# Shaping a nanobody around a target tryptophan

A tryptophan sits on a loop of our target, an IPExxxVDY family protein from a Flavobacteriales bacterium. Just before it come a short strand and an acidic loop. What should a nanobody offer such a surface? Every structure and binding outcome here comes from computation, with nothing measured.

Target sequence: MAKKKILTLDTGFDFILIGISSPLKDYRLCWAINKQCDLKLEREDDLEIWPSGQVASISFSFYTFEDLEDHATFHVIANKSREGWLVAEAREADYFLMIKGHMPRKSLTALISNLKAIPNVLTAYEIDPNKLKSAHNLLI

Starting nanobody: DVQLQESGGGLVQAGGSLRLSCAASGSIFNIISTGWWRQAPGKEREFVARIIGGVITELADSVKGRFTISIDSAENTLALQMNRLKPEDTAVYYCFANMRRIYWGQGTQVTVSS

This is the structural model for those sequences.
Amino acid sequence: MAKKKILTLDTGFDFILIGISSPLKDYRLCWAINKQCDLKLEREDDLEIWPSGQVASISFSFYTFEDLEDHATFHVIANKSREGWLVAEAREADYFLMIKGHMPRKSLTALISNLKAIPNVLTAYEIDPNKLKSAHNLLI
Amino acid sequence: DVQLQESGGGLVQAGGSLRLSCAASGSIFNIISTGWWRQAPGKEREFVARIIGGVITELADSVKGRFTISIDSAENTLALQMNRLKPEDTAVYYCFANMRRIYWGQGTQVTVSS
């Protein structure tokens, strides 16, 4: 008899997620990332979420670079706000660097090394978004 | 940007049913959340229902067991099935989509008569 295909609702994420621990303000961090990693991150309108049971949305600073040459998009997103967290399960990250599109393993390893080399970046590390209960807040 | 258009509002007797639809100009399946709020005259806007990440549903306690929210990904529409309607459900119903920002429809009036 034919086996039933097991269908899981795969809400898998189509991005790479890097956590960044740094006391830098968003504009200082993004300036430093642009210099160290040769990116062109620019501020865009904030990312907004609606926490359960709340009337008001919470906003988080949001930066974007579309690298048309290398077919990748980069976002720097604040994880902290005065009103709460974007992804509370990842409290040790002050910011995320999100990458959509083409990112070879060697380039990712080099990028993380360059992030760690920035003064006042305490650490940077890859995060598996499938292990975060609040990762759907990153479905942008 | 996304544009949202509500339909299906109207006048219904208490105990009746209505189905609201919200047509979206862009995909609403794989976004942060999409759903419905309502506002009665002179009252603050009140949460009704939403779908988070296309899979998780939340409903306000006042509508649990009576309202059902769903997405038709093929038609790119959000629906709210409202059963056993009560006069206190009378309001303008707004659909919303939370992508990076939050977008709102213009609203559709639902009136439930005694």

Numbering runs sequentially along each chain, without an antibody scheme. That tryptophan is target W50, and the binder surrounds it with W37, F96, I102 and W104. The binder's CDR3 loop hydrogen-bonds to the backbone of target E48, while CDR1 and CDR2 reach target H136 and N137. Each round tests swaps on the incumbent, the best design so far.

## G53N

Does G53N cost us anything in binding? Yes, the predicted loss is large. Binder G53, in CDR2, only grazes target H136 and L139, and with asparagine the complex cannot be modelled reliably. Perhaps there is little room here, or the loop needs a backbone shape that glycine adopts easily.

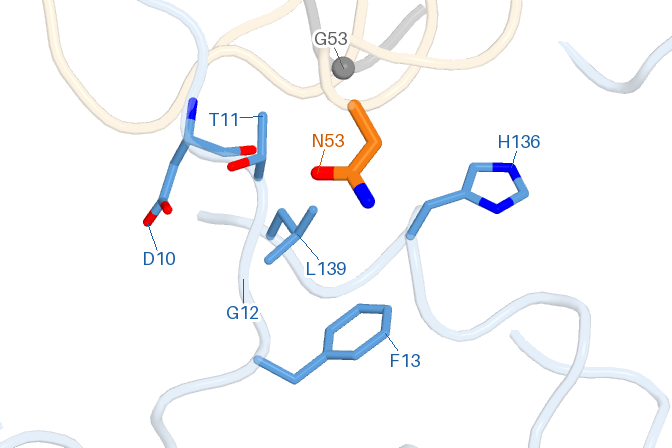
G53N near target H136 and L139, with the old residue gray, the new one orange and the target blue. Dashes in these pictures mark polar contacts in a single prediction; the description keeps to bonds found in a majority of the models.

## F96L and R100K

Is the variant with F96L and R100K, both in CDR3, a worse binder than the incumbent? No, it is predicted to be better. Leucine packs against target W50, as phenylalanine did. Lysine keeps arginine's backbone bonds to target D45 and E48 and its packing on L47 and F62, and trades packing on D45 for a salt bridge to target E44.

Elsewhere, binder I32 gains target L139, while binder W37 loses target V55. The new charge pair may help, but we cannot divide the credit. Both swaps carry forward.

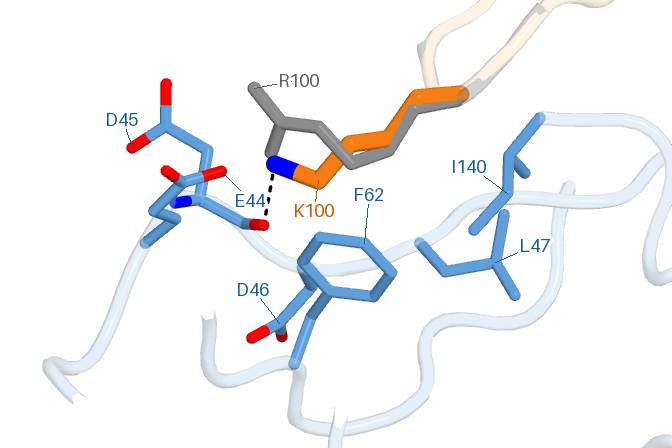
R100K beside target E44, D45, L47 and F62.

## G53Y and L96V

What are G53Y and L96V likely to do to binding? Likely diminish it greatly. Tyrosine packs on target L139 and valine still meets target W50, but the nanobody shifts. Binder R50 trades packing on target S52 for W50, and binder I32 leaves target N137 and L139. Bulk at position 53 could be responsible, though the shorter valine may contribute.

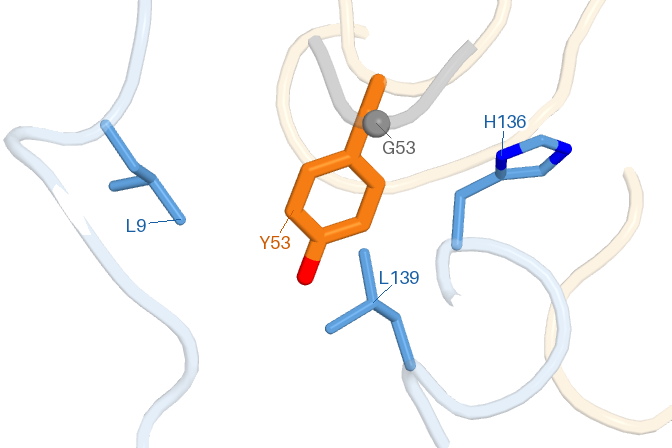
G53Y with target L9, H136 and L139.

## I32F

Do we give up any binding with I32F? Yes, a great deal, by prediction. In CDR1, isoleucine fits against target I49, N137 and L139. Phenylalanine meets L139 and I140 instead, and the pose moves. New contacts appear, but binder L96 comes off target W50 and binder K100 loses its salt bridge. The ring seems too large for isoleucine's niche.

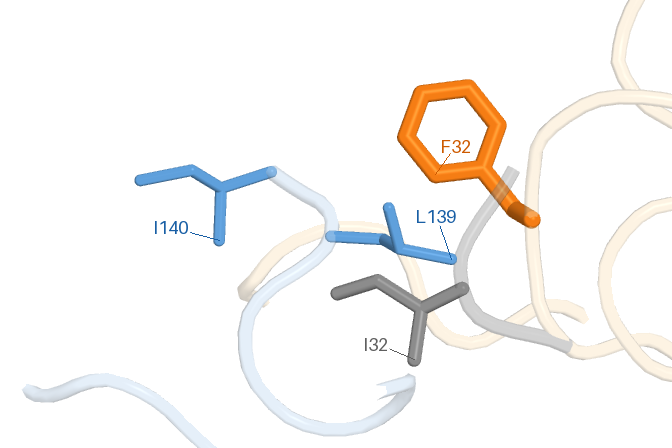
I32F by target L139 and I140, with the old binder laid onto the new pose.

## N98Y

Is the N98Y variant worse at binding than the incumbent? Yes, it is computed to be far worse. Binder N98, in CDR3, hydrogen-bonds to the backbone of target E48 and W50, and tyrosine leaves no dependable pose. A small amide can both donate and accept bonds close to a backbone, which a long aromatic side chain probably cannot imitate.

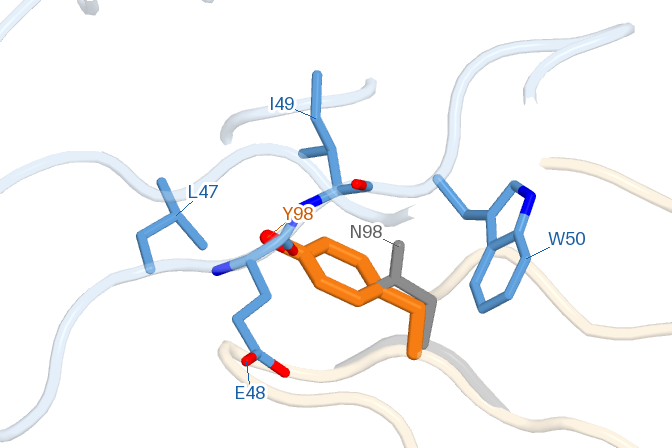
N98Y laid onto the incumbent's pose beside target L47, E48, I49 and W50.

## N30Y

What should we expect from N30Y? Weaker predicted binding. Asparagine at this CDR1 position only brushes target L139, and the larger tyrosine does no more. Meanwhile, the salt bridge from binder K100 to target E44 disappears. The local contacts do not explain that change.

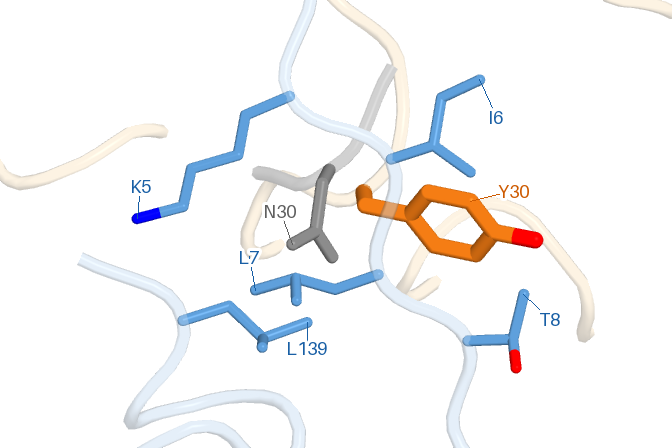
N30Y near target K5, I6, L7, T8 and L139.

## I31T and L96D

Do I31T and L96D cost us binding? Yes, heavily, in the prediction. Binder I31 has only a glancing contact with target L139, whereas binder L96 rests on target W50. The variant finds no convincing pose. Putting a charge against an aromatic ring, where it must shed water, is the more obvious suspect, but neither swap is tested alone.

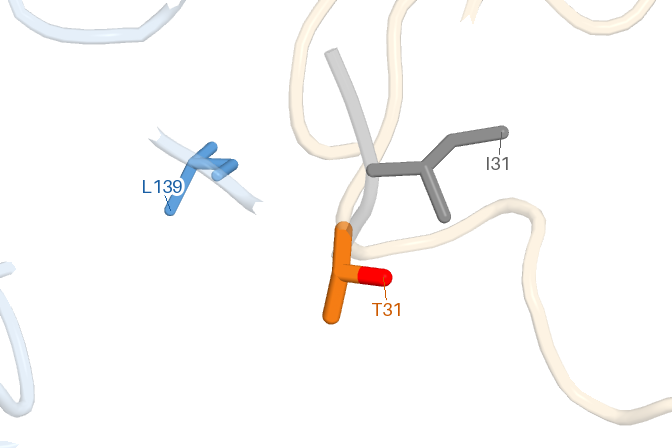
I31T laid onto the incumbent's pose near target L139.

## N30D and I102L

Does the variant with N30D and I102L bind worse than the incumbent? Yes, far worse, as modelled. Binder N30 is peripheral, but I102 in CDR3 packs on target E48 and W50 and bonds to E48 through its backbone. No trustworthy pose emerges with these modest-looking swaps. The added negative charge might be at fault, or leucine's different branching might spoil the fit.

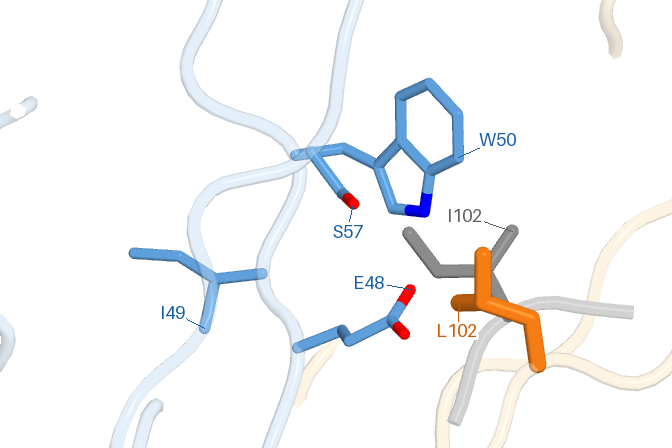
I102L with target E48, I49, W50 and S57.

## R50E and K100V

What are R50E and K100V likely to do? Likely weaken binding severely. Binder R50, in CDR2, hydrogen-bonds to target S52 and the backbone of target W50. Binder K100 reaches across target L47 and F62 to E44. Glutamate cannot donate bonds as arginine does, and valine lacks lysine's length and charge. Either could explain why the model settles on no credible arrangement.

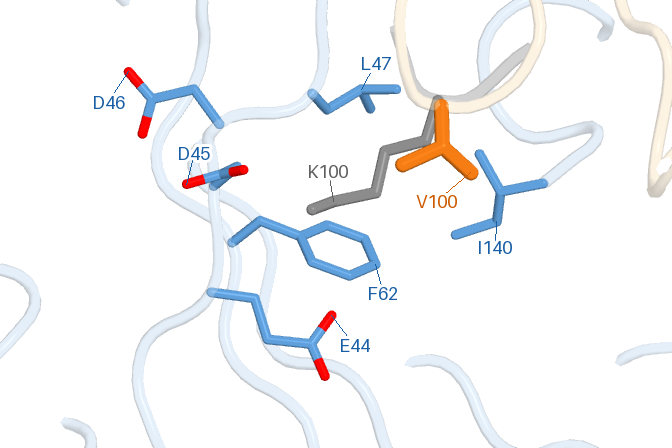
K100V laid onto the incumbent's pose by target E44, D45, L47 and F62.

## G53E

Is there a price in binding for G53E? Yes, a steep one is predicted. Glutamate packs on target H136, and the nanobody repositions. Despite new contacts elsewhere, binder W104 leaves target W50 and binder K100 parts from target E44. Amide, aromatic and acidic side chains at position 53 have all accompanied large setbacks, suggesting that glycine's smallness or flexibility matters.

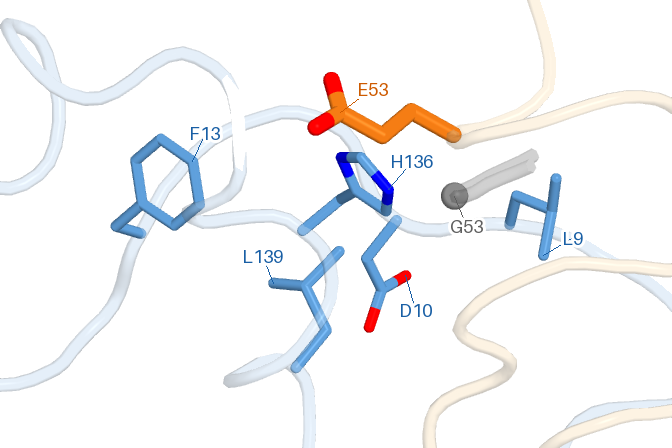
G53E among target L9, D10, F13, H136 and L139.

## K100E

Is the K100E variant a poorer binder than the incumbent? Yes, much poorer, by computation. Lysine pairs with target E44 and bonds to the backbone of target D45, and with glutamate the docking becomes uncertain. This swap comes alone, so position 100 clearly matters to the prediction. A negative charge is presumably repelled by the target's acidic E44, D45 and D46.

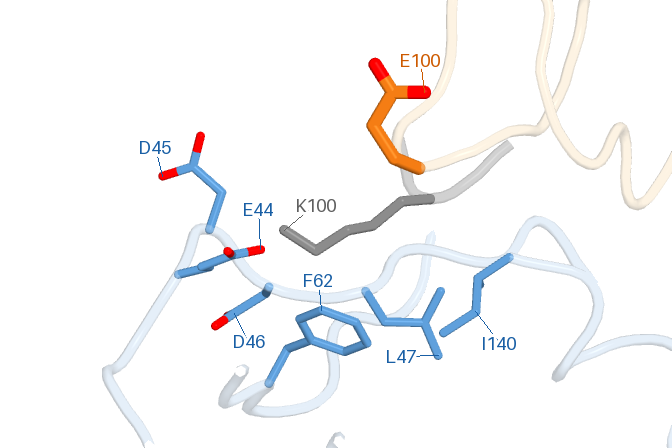
K100E laid onto the incumbent's pose facing target E44, D45 and D46.

## R50M and R101N

How are R50M and R101N likely to affect binding? They probably reduce it sharply. Methionine cannot reproduce binder R50's hydrogen bonds to target W50 and S52. Asparagine cannot make the salt bridge from binder R101, in CDR3, to target D45. The variant has no well-defined pose, and either loss could be the cause.

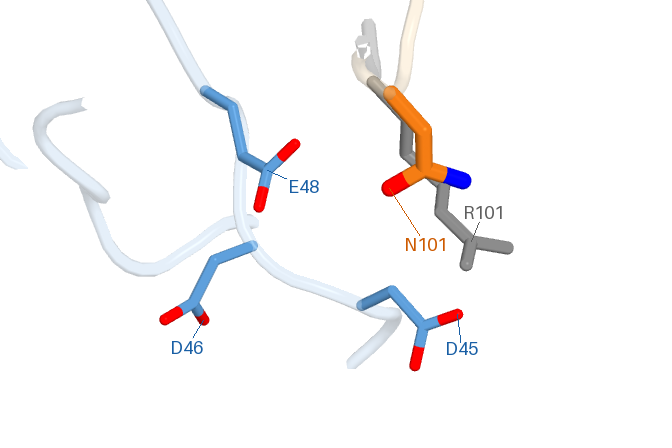
R101N laid onto the incumbent's pose near target D45, D46 and E48.

## E58F and R101P

Do E58F and R101P sacrifice any binding? Yes, the expected loss is large. Binder E58, in CDR2, hydrogen-bonds to target S52, which a phenylalanine side chain cannot do. Proline removes the charge facing target D45 and may also distort CDR3. With no reliable complex to inspect, we cannot apportion the damage.

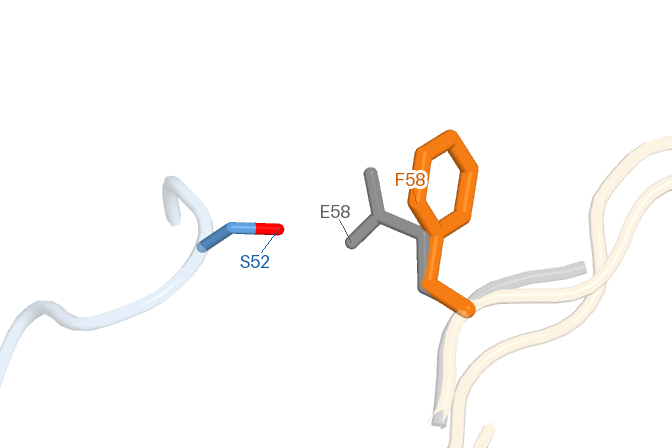
E58F laid onto the incumbent's pose beside target S52.

## R101K

Is the R101K variant worse at binding than the incumbent? No, the prediction says it is better. Lysine preserves arginine's salt bridge to target D45, so the acid still has a positive partner. Binder I102 actually loses its backbone bond to target E48, and the contacts leave the improvement unexplained. R101K joins F96L and R100K in the incumbent.

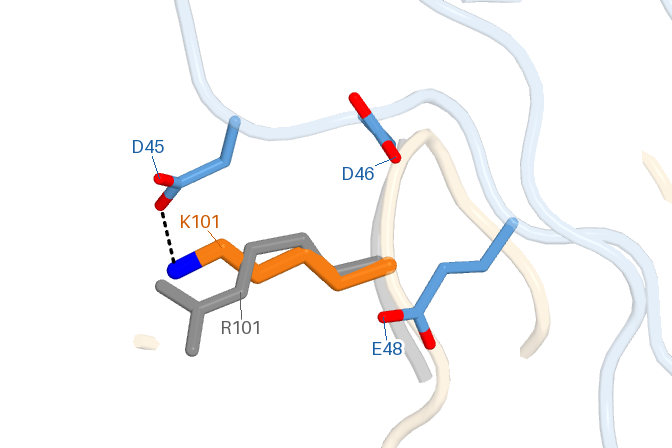
R101K beside target D45, D46 and E48.

## R50S

What is R50S likely to do to binding? Likely diminish it. In the incumbent, binder R50 bonds to the backbone of target W50 and packs on target S52, whereas serine makes no lasting contact. Together with the glutamate and methionine variants, this suggests that the position wants both reach and a hydrogen-bond donor.

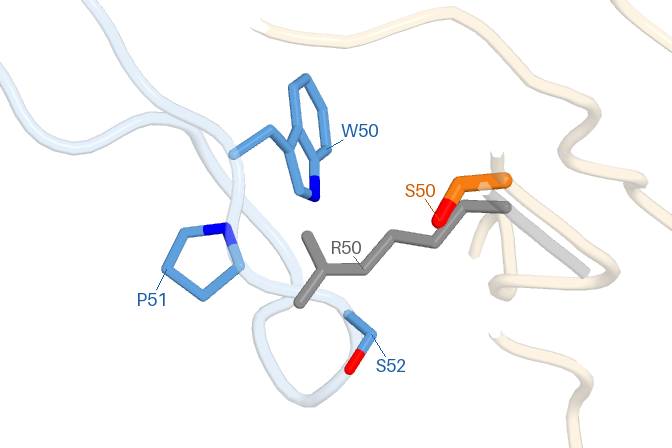
R50S opposite target W50, P51 and S52.

## What this target asks of a binder

The best design carries F96L, R100K and R101K. It is predicted to bind better than the start, with moderate confidence in the modelled interface.

Final nanobody: DVQLQESGGGLVQAGGSLRLSCAASGSIFNIISTGWWRQAPGKEREFVARIIGGVITELADSVKGRFTISIDSAENTLALQMNRLKPEDTAVYYCLANMKKIYWGQGTQVTVSS

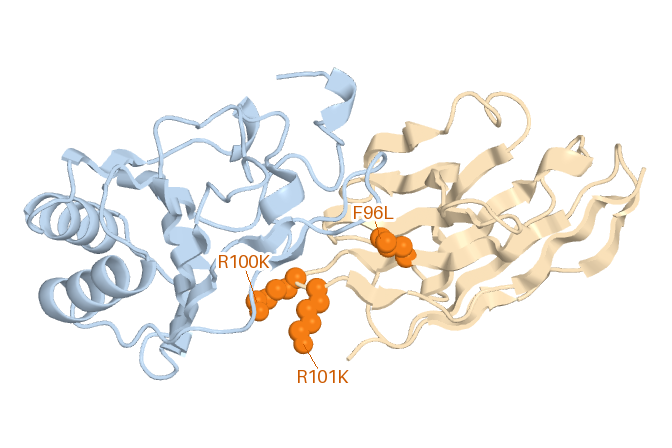
The final complex, with the target pale blue, the binder pale orange and the changed side chains as orange spheres.

The predictions favor a hydrophobic cradle for target W50, built from binder W37, L96, I102 and W104. They favor positive side chains facing target E44 and D45, with lysines at binder positions 100 and 101 faring best among the combinations tried. Binder N98 supplies a compact amide for the backbone of target E48 and W50, and binder R50 a long donor for the W50 backbone. Binder I32 offers a branched aliphatic fit against target I49, N137 and L139, with binder I52 resting on target H136.

They argue against replacing binder G53, putting aromatic rings at positions 30, 32 or 98, shortening R50, or placing an acid at position 100. More tentatively, since these swaps came in pairs, they discourage a charge at position 96 and an uncharged residue at 101. Above all, they favor preserving the existing fit, because swaps that add contacts while displacing the nanobody fare much worse.